A minibinder against an immunity region protein from Eubacteriales

The starting design is a 90-residue minibinder that lays two helices across strands and loops of its target, an immunity region protein from Eubacteriales, or possibly one domain of it. Every structure here, and every verdict on whether binding rises, falls or holds, comes from computation rather than measurement.

Target sequence: MGILDKIKDSIKGLVNKNKTRNPFELAEALGIILVEAPLKDGLNGCYHERSGFQFIYINSDLPYEKRLMVAAHELGHAILHRGRNILYLSNNTYYTRGTFEREANLFAAELLLEDDFFEKYKHIENCTLEYVSQCECVSHELVDYKLKYLSE

Starting binder: FDFDFDDGFDEEEKKRLLKIVKDLHEVAKEHFKKKRKKYKKKIKEAIDNGDSDETLEKIKKEFKKNKKKYSVVISELKDVIEKLEKELEN

Computed backbone of the complex, before any changes:
Amino acid sequence: MGILDKIKDSIKGLVNKNKTRNPFELAEALGIILVEAPLKDGLNGCYHERSGFQFIYINSDLPYEKRLMVAAHELGHAILHRGRNILYLSNNTYYTRGTFEREANLFAAELLLEDDFFEKYKHIENCTLEYVSQCECVSHELVDYKLKYLSE
Amino acid sequence: FDFDFDDGFDEEEKKRLLKIVKDLHEVAKEHFKKKRKKYKKKIKEAIDNGDSDETLEKIKKEFKKNKKKYSVVISELKDVIEKLEKELEN
């Protein structure tokens, strides 16, 4: 089973149990400490795990769509990379460093956008990423990321 | 950034990381202060409302569990700061 199938199965279990796809609500249900505060030096978010205790930090200065994506990304670490006693930093520059970051990005995309999300837009001429982003209440970056993985 | 900085971070990257971890340390401490204040308020309200001893004990137990979580994480952030400061001395 590939990593994408594992991510989809994990999300299905989380959503069925908790009745939400909202990463903030999922973090709370899982007992993860979620901290929203102004963060410095271009830091968008952080996942911190020590001794089984899990913390997610989100830069509160980010617009809502970006905060949602960051929360989903850090939740991806909490689900997929648990038990590593680690500190992952997410800055203003998008980094695709290593397998773990790509997996967290895939998790975020799968959590926030269902596979058939674009079916709603097939009949709209001149449909832009901005339009889809507004309708789905997610960032342009997340929409673009999901489309890249669906199209392969 | 992954938190494996012993292998290949240059001095400028370590300086930037130090600033970030110092900020996270303060953010975690402030968040704990706010959480502690919320638990003190919950305890006071439970007493004022005449809630059972079982309810009061549940609130206190939840606070103790959260205090341990913050203690562990804040201590590690401090240790990371000290390690980075020591490495930047050279």

On the binder's first helix, Arg16, Lys19 and Asp23 meet the target's Lys40 and Asp41, while Leu24, Val27 and His31 cover a patch that includes the target's Val35, Cys46 and Tyr57. The second helix rests on the target's Ile33, His48, Arg50, Phe53 and Phe55. Edits are always to the binder, and each candidate is compared with the reference, the best design so far.

Suppose only variants with better predicted binding are worth making. Does F1H+R16H+K19V qualify? It doesn't; predicted binding is flat, and the starting design remains the reference. The binder gives up Phe1's faint contact with target Leu87, along with Arg16's hydrogen bond and Lys19's salt bridge to target Asp41. These links seem dispensable, perhaps because water competes for such polar groups.

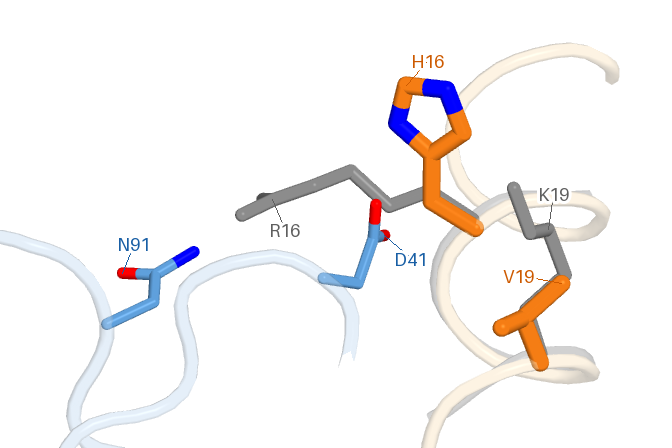
R16H and K19V near target Asp41 and Asn91, with old side chains in gray, new ones in orange and target residues in blue. Each close-up shows one of several predicted models, with close polar atoms joined by dashes; some don't hold up in repeat predictions, and the text doesn't count them.

In the model, does L24Y+K69A+V73R tighten or loosen the complex? It loosens it greatly, leaving no reliable placement for the binder. Leu24 had nestled against target Leu43, Cys46 and Tyr57, Lys69 against Ile33, Phe53 and Phe55, and Val73 against His48 and Phe55. Crowding at 24 or a positive charge at 73 could be responsible.

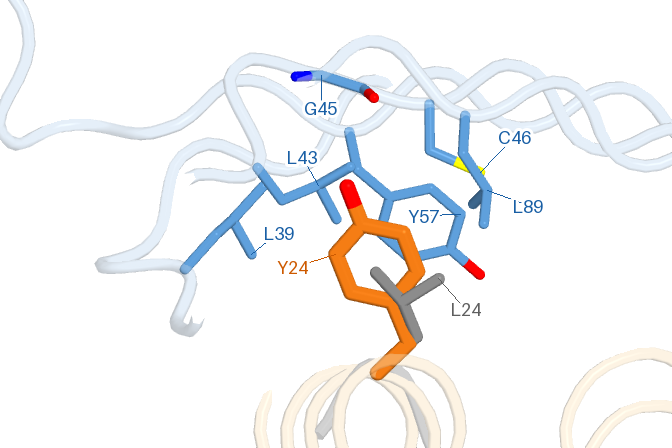
L24Y overlaid on the earlier design's pose, among target Leu43, Cys46, Tyr57 and Leu89.

What does D23Q+K65F do to predicted affinity? It raises it, and this candidate becomes the reference. Gln23 keeps aspartate's contacts with target Lys40 and adds a hydrogen bond to target Asp41, plausibly an easier neighbour for an amide than for another acid. Where Lys65 had no lasting partner, Phe65 packs against target Phe53. Binder His31 also gains a hydrogen bond to the target's Leu34 backbone, though Arg16 loses its own to Asp41.

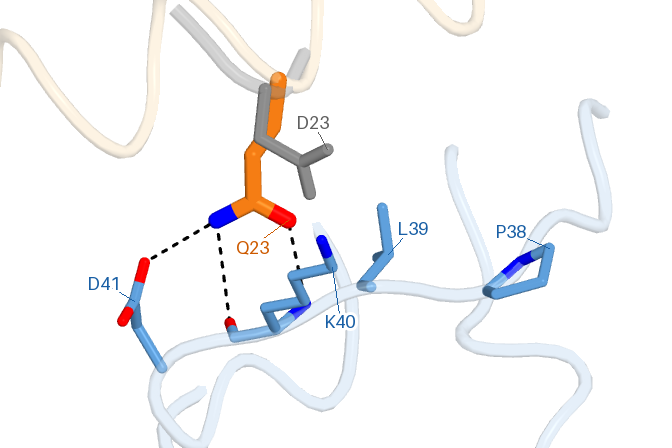
D23Q beside target Pro38, Leu39, Lys40 and Asp41.

Does V21T+K68R+V72K earn a place by improving predicted binding? It doesn't; predicted binding goes down. Position 21 grazes target Leu87 either way. Arg68 largely slips off target Phe53, and Lys72 keeps Phe53 but loses valine's contact with target Arg50, possibly because like charges repel.

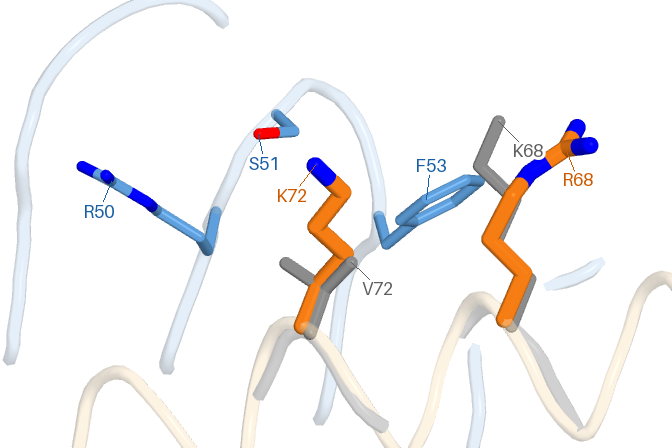
V72K and K68R near target Arg50, Ser51 and Phe53.

Is the modelled complex tighter or looser with V27Y+K69L+E76W? Far looser, with no dependable pose. Val27 had covered target Val35, Ala37 and Tyr57, and Lys69 had hydrogen-bonded to the target's Gly31 backbone. Glu76 had bonded to target His48 and paired with Arg50, a charge match tryptophan cannot supply. Any of these changes may contribute.

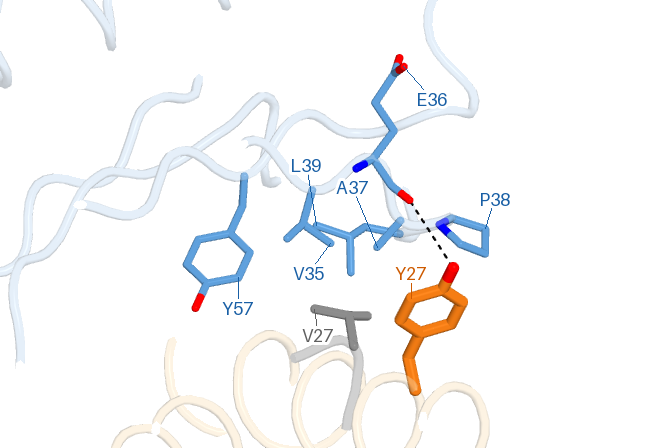
V27Y among target Val35, Ala37, Pro38 and Tyr57.

How does L24F+E76R affect computed affinity? It lowers it sharply, and the binder's position becomes uncertain. Phenylalanine may be too bulky for Leu24's seat on target Cys46, Tyr57 and Leu87, while Arg76 replaces an acid with a positive charge where target Arg50 was the partner.

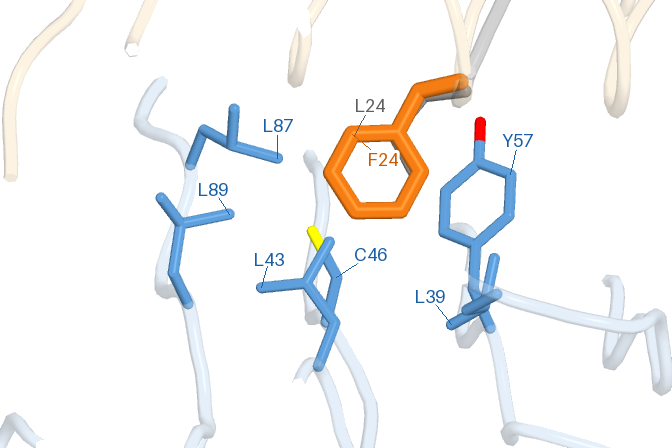
L24F among target Leu43, Cys46, Tyr57 and Leu87.

If the bar is stronger predicted binding, does F1Q+A28F clear it? No; predicted binding falls steeply. Position 1 stays marginal. Ala28 only brushed target Tyr57, whereas Phe28 packs against both Phe55 and Tyr57, but binder Val27 leaves target Val35, Phe65 leaves Phe53 and His31 loses its hydrogen bond. The new ring may wedge its neighbours away.

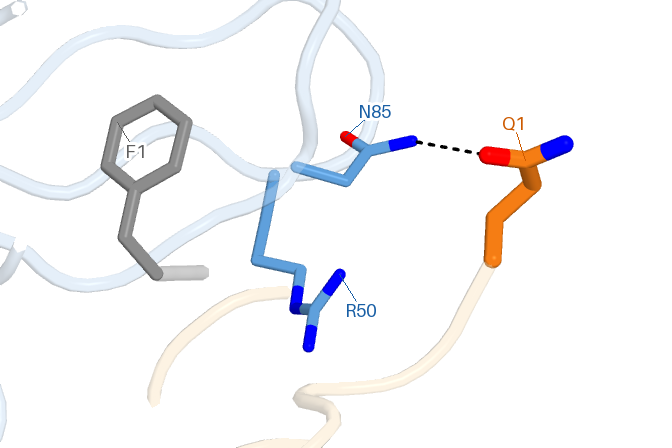
F1Q near target Arg50 and Asn85, with the old binder overlaid on the new pose.

Does H31W+Y70W tighten or loosen the computed complex? It loosens it considerably. Trp31 still meets target Val35 but lacks histidine's bond to the Leu34 backbone. Tyr70 lay on target Ile33 and Phe55, while Trp70 only skims Ile33, and binder Val27 loses target Val35 and Tyr57. The larger rings apparently fit less closely.

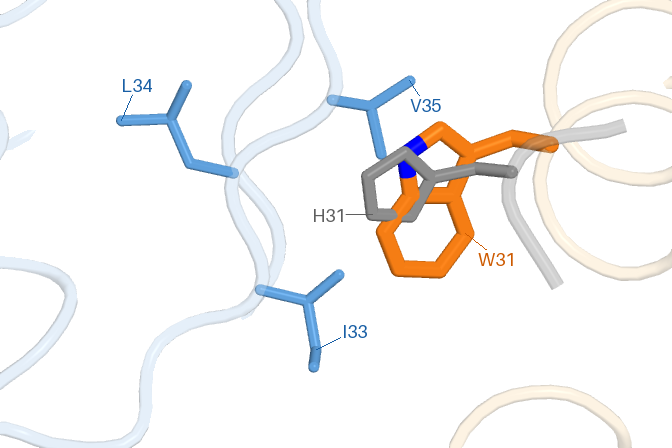
H31W beside target Ile33, Leu34 and Val35.

What happens to predicted affinity with Q23D+H31S? It is about unchanged, so the reference keeps Gln23 and His31. The hydrogen bonds to target Asp41 and Leu34 disappear, while packing on Lys40 and Val35 survives. Neither bond looks essential, which hints that Phe65 mattered in the earlier gain, although the accompanying serine prevents a clean test.

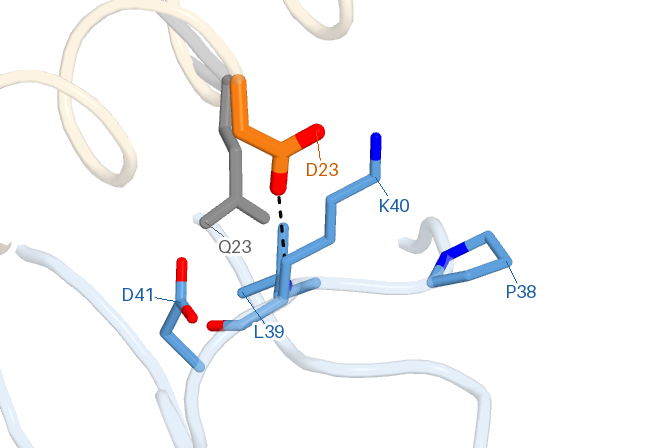
Q23D beside target Pro38, Leu39, Lys40 and Asp41.

Would L24G+L77Y make a shortlist reserved for predicted improvements? It wouldn't; predicted binding drops heavily and no trustworthy pose emerges. Glycine removes the side chain that sat on target Cys46, Tyr57 and Leu87, and tends to weaken helices. Tyrosine adds bulk where Leu77 met target His48.

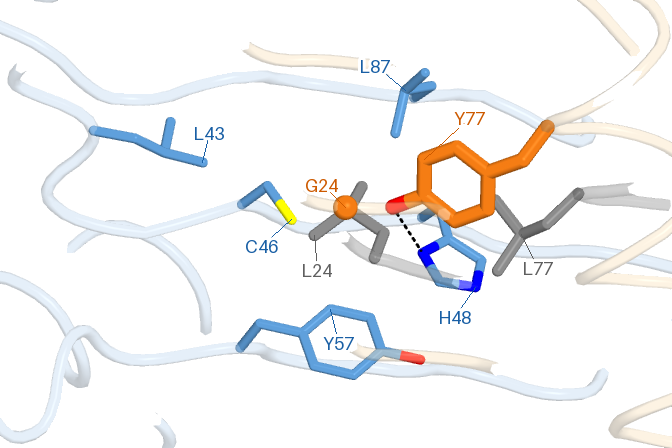
L77Y and L24G near target Cys46, His48, Tyr57 and Leu87.

In the model, does Y70W+L77V draw the partners together or ease them apart? It loosens the complex greatly. Trp70 again loses target Phe55 and scarcely reaches Ile33, and the shorter Val77 only grazes target His48 and Tyr57. Binder Lys19 gains a salt bridge to target Asp41, evidently too little to compensate.

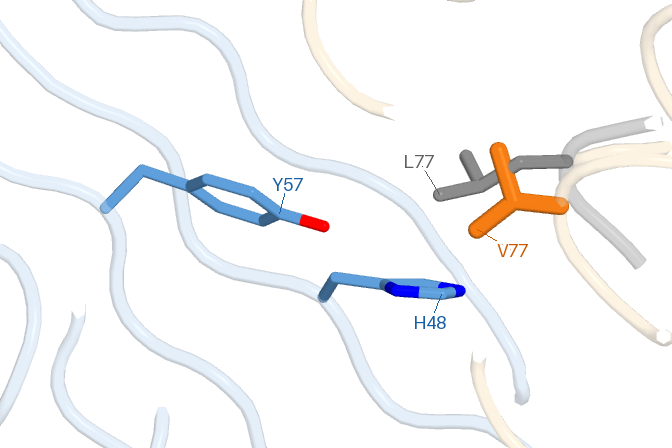
L77V near target His48 and Tyr57.

Where does F65L+K69Y take predicted affinity? Far down. Leu65 fails to hold target Phe53 as phenylalanine did. Tyr69 keeps lysine's packing on target Ile33 and Phe53 but drops the bond to Gly31, and the binder's first helix loses contacts with target Leu34 and Val35. A ring at 69 seems no substitute for one at 65.

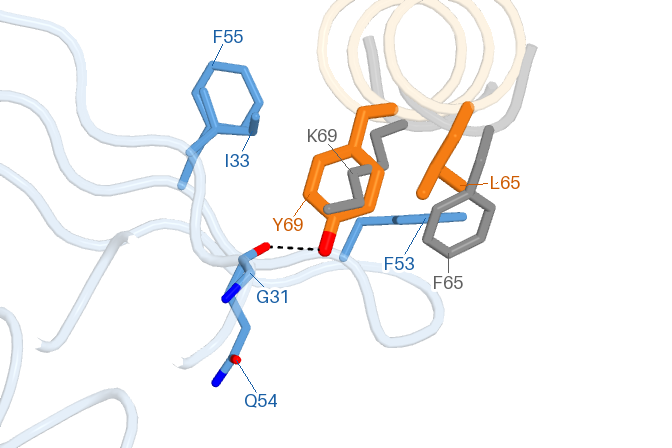
K69Y and F65L near target Gly31, Ile33, Phe53 and Phe55.

Judged on predicted gains alone, does F1Q+F3Y+K69L qualify? It doesn't; predicted binding is much weaker. Position 1 remains peripheral, and Tyr3 packs on target Arg50 where Phe3 met Leu87. Leu69 trades the Gly31 bond for contact with target Phe55, but binder Lys68 and Tyr70 lose target Phe53 and Ile33 respectively. These shifts don't single out a cause.

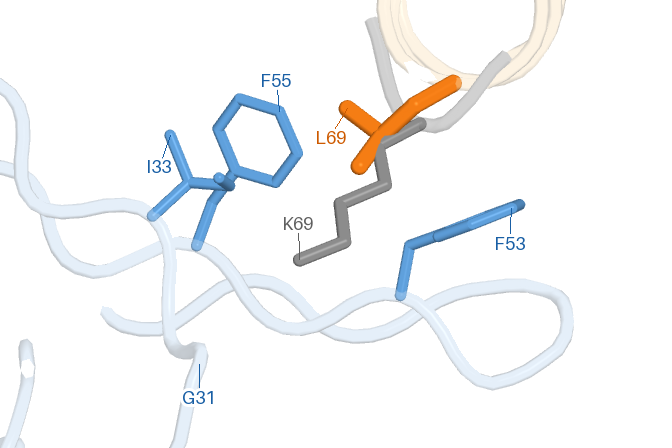
K69L among target Gly31, Ile33, Phe53 and Phe55.

Does V27H+K69A tighten or loosen the modelled complex? It tightens it, and both edits enter the reference. His27 gives up target Val35 and Tyr57, keeps Ala37, and both packs on Pro38 and hydrogen-bonds to its backbone. Ala69 forgoes target Gly31 and Ile33 and rests on Phe53 and Phe55, perhaps letting the helix sit snugly. K69A also appeared with L24Y and V73R, so that collapse probably owed more to those companions.

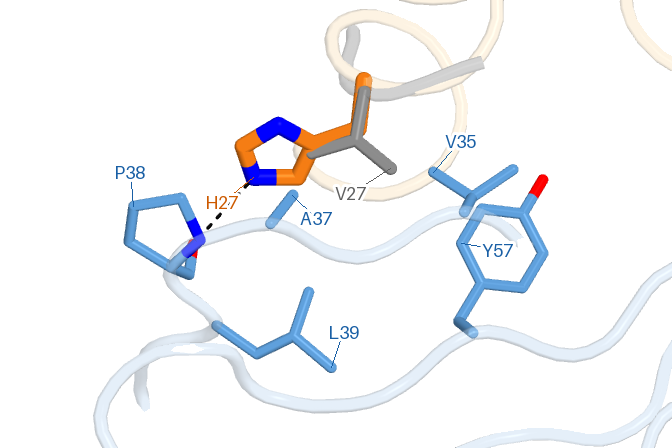
V27H among target Val35, Ala37, Pro38 and Tyr57.

What does F1V+L24R+Y70I do to computed affinity? It lowers it drastically, with no convincing pose. Phe1 had been lying on target Leu87. Arginine brings a charge to Leu24's largely nonpolar seat on target Cys46 and Tyr57, and isoleucine removes the ring that covered target Ile33 and Phe55, both plausible costs.

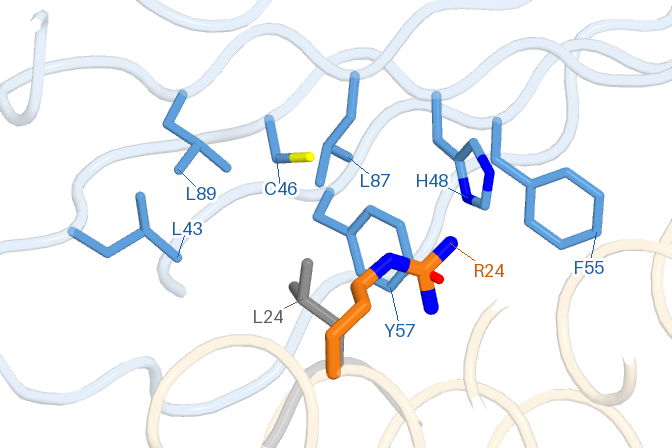
L24R overlaid on the earlier design's pose, among target Leu43, Cys46, Phe55 and Tyr57.

With room only for predicted improvements, does F5M+V73Y+V80D qualify? It does; predicted binding goes up, and all three edits join the reference. Position 5 has no lasting target contact before or after. Tyr73 extends valine's packing on target His48 and Phe55 to Arg50 and Tyr57, and hydrogen-bonds to His48 and Tyr57. Asp80 forms a salt bridge with target Arg50 where valine had no steady partner. The contacts point to 73 and 80, without separating their shares.

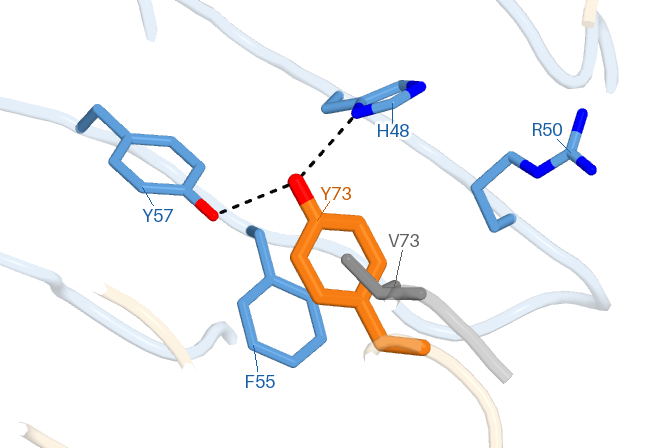
V73Y among target His48, Arg50, Phe55 and Tyr57.

Is the computed complex tighter or looser with K19E+A69G? It is looser, so the reference stands. Glu19 loses lysine's salt bridge to target Asp41, and Gly69 only skims the Phe53 that alanine packed against. Since an earlier candidate tolerated valine at 19, charge repulsion or glycine's poor packing and flexibility seems likelier than the missing bridge alone.

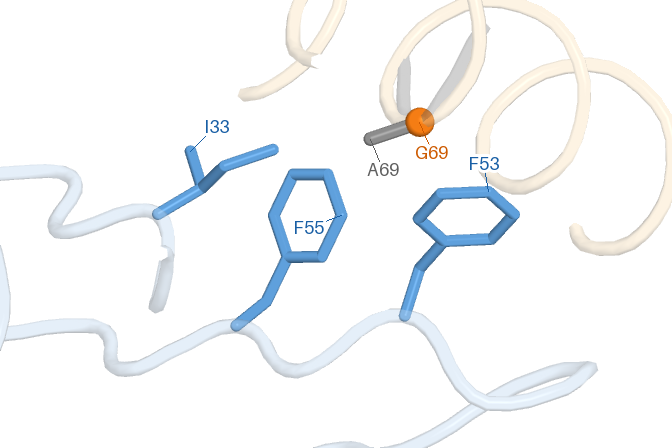
A69G near target Ile33, Phe53 and Phe55.

The best design overall carries F5M+D23Q+V27H+K65F+K69A+V73Y+V80D. It is predicted to bind far better than the start, with a confidently modelled interface.

Final binder: FDFDMDDGFDEEEKKRLLKIVKQLHEHAKEHFKKKRKKYKKKIKEAIDNGDSDETLEKIKKEFKFNKKAYSVYISELKDDIEKLEKELEN

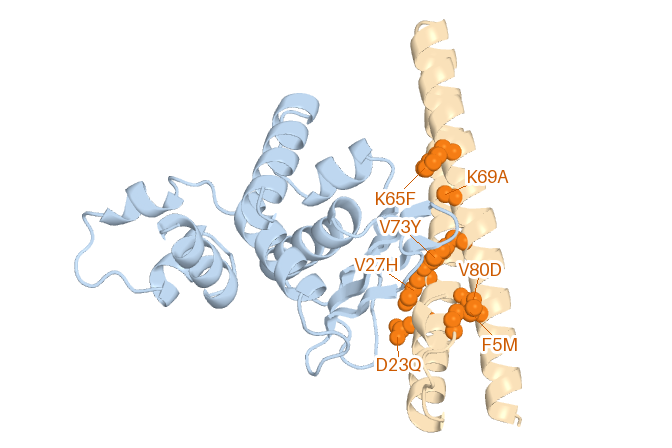
The whole final complex, with the target in pale blue, the binder in pale orange and side chains that differ from the start as orange spheres.

Because the edits came in groups, the lessons are inferences. On the binder's first helix, the predictions favor leucine at 24 against target Cys46 and Tyr57, and histidine at 27, able to both pack and hydrogen-bond at target Pro38. Positions 16, 19, 23 and 31 appear more forgiving. On the second helix, they favor phenylalanine at 65 and alanine at 69 against target Phe53, tyrosine at 70 over Ile33 and Phe55, tyrosine at 73 between His48 and Tyr57, and acids at 76 and 80 around Arg50.

The predictions disfavor candidates that replace binder Leu24, Tyr70, Glu76 or Leu77, put large rings at 28 or 31, or bring positive charge near target Arg50. They also argue against pairing an acid at 19, beside target Asp41, with glycine at 69.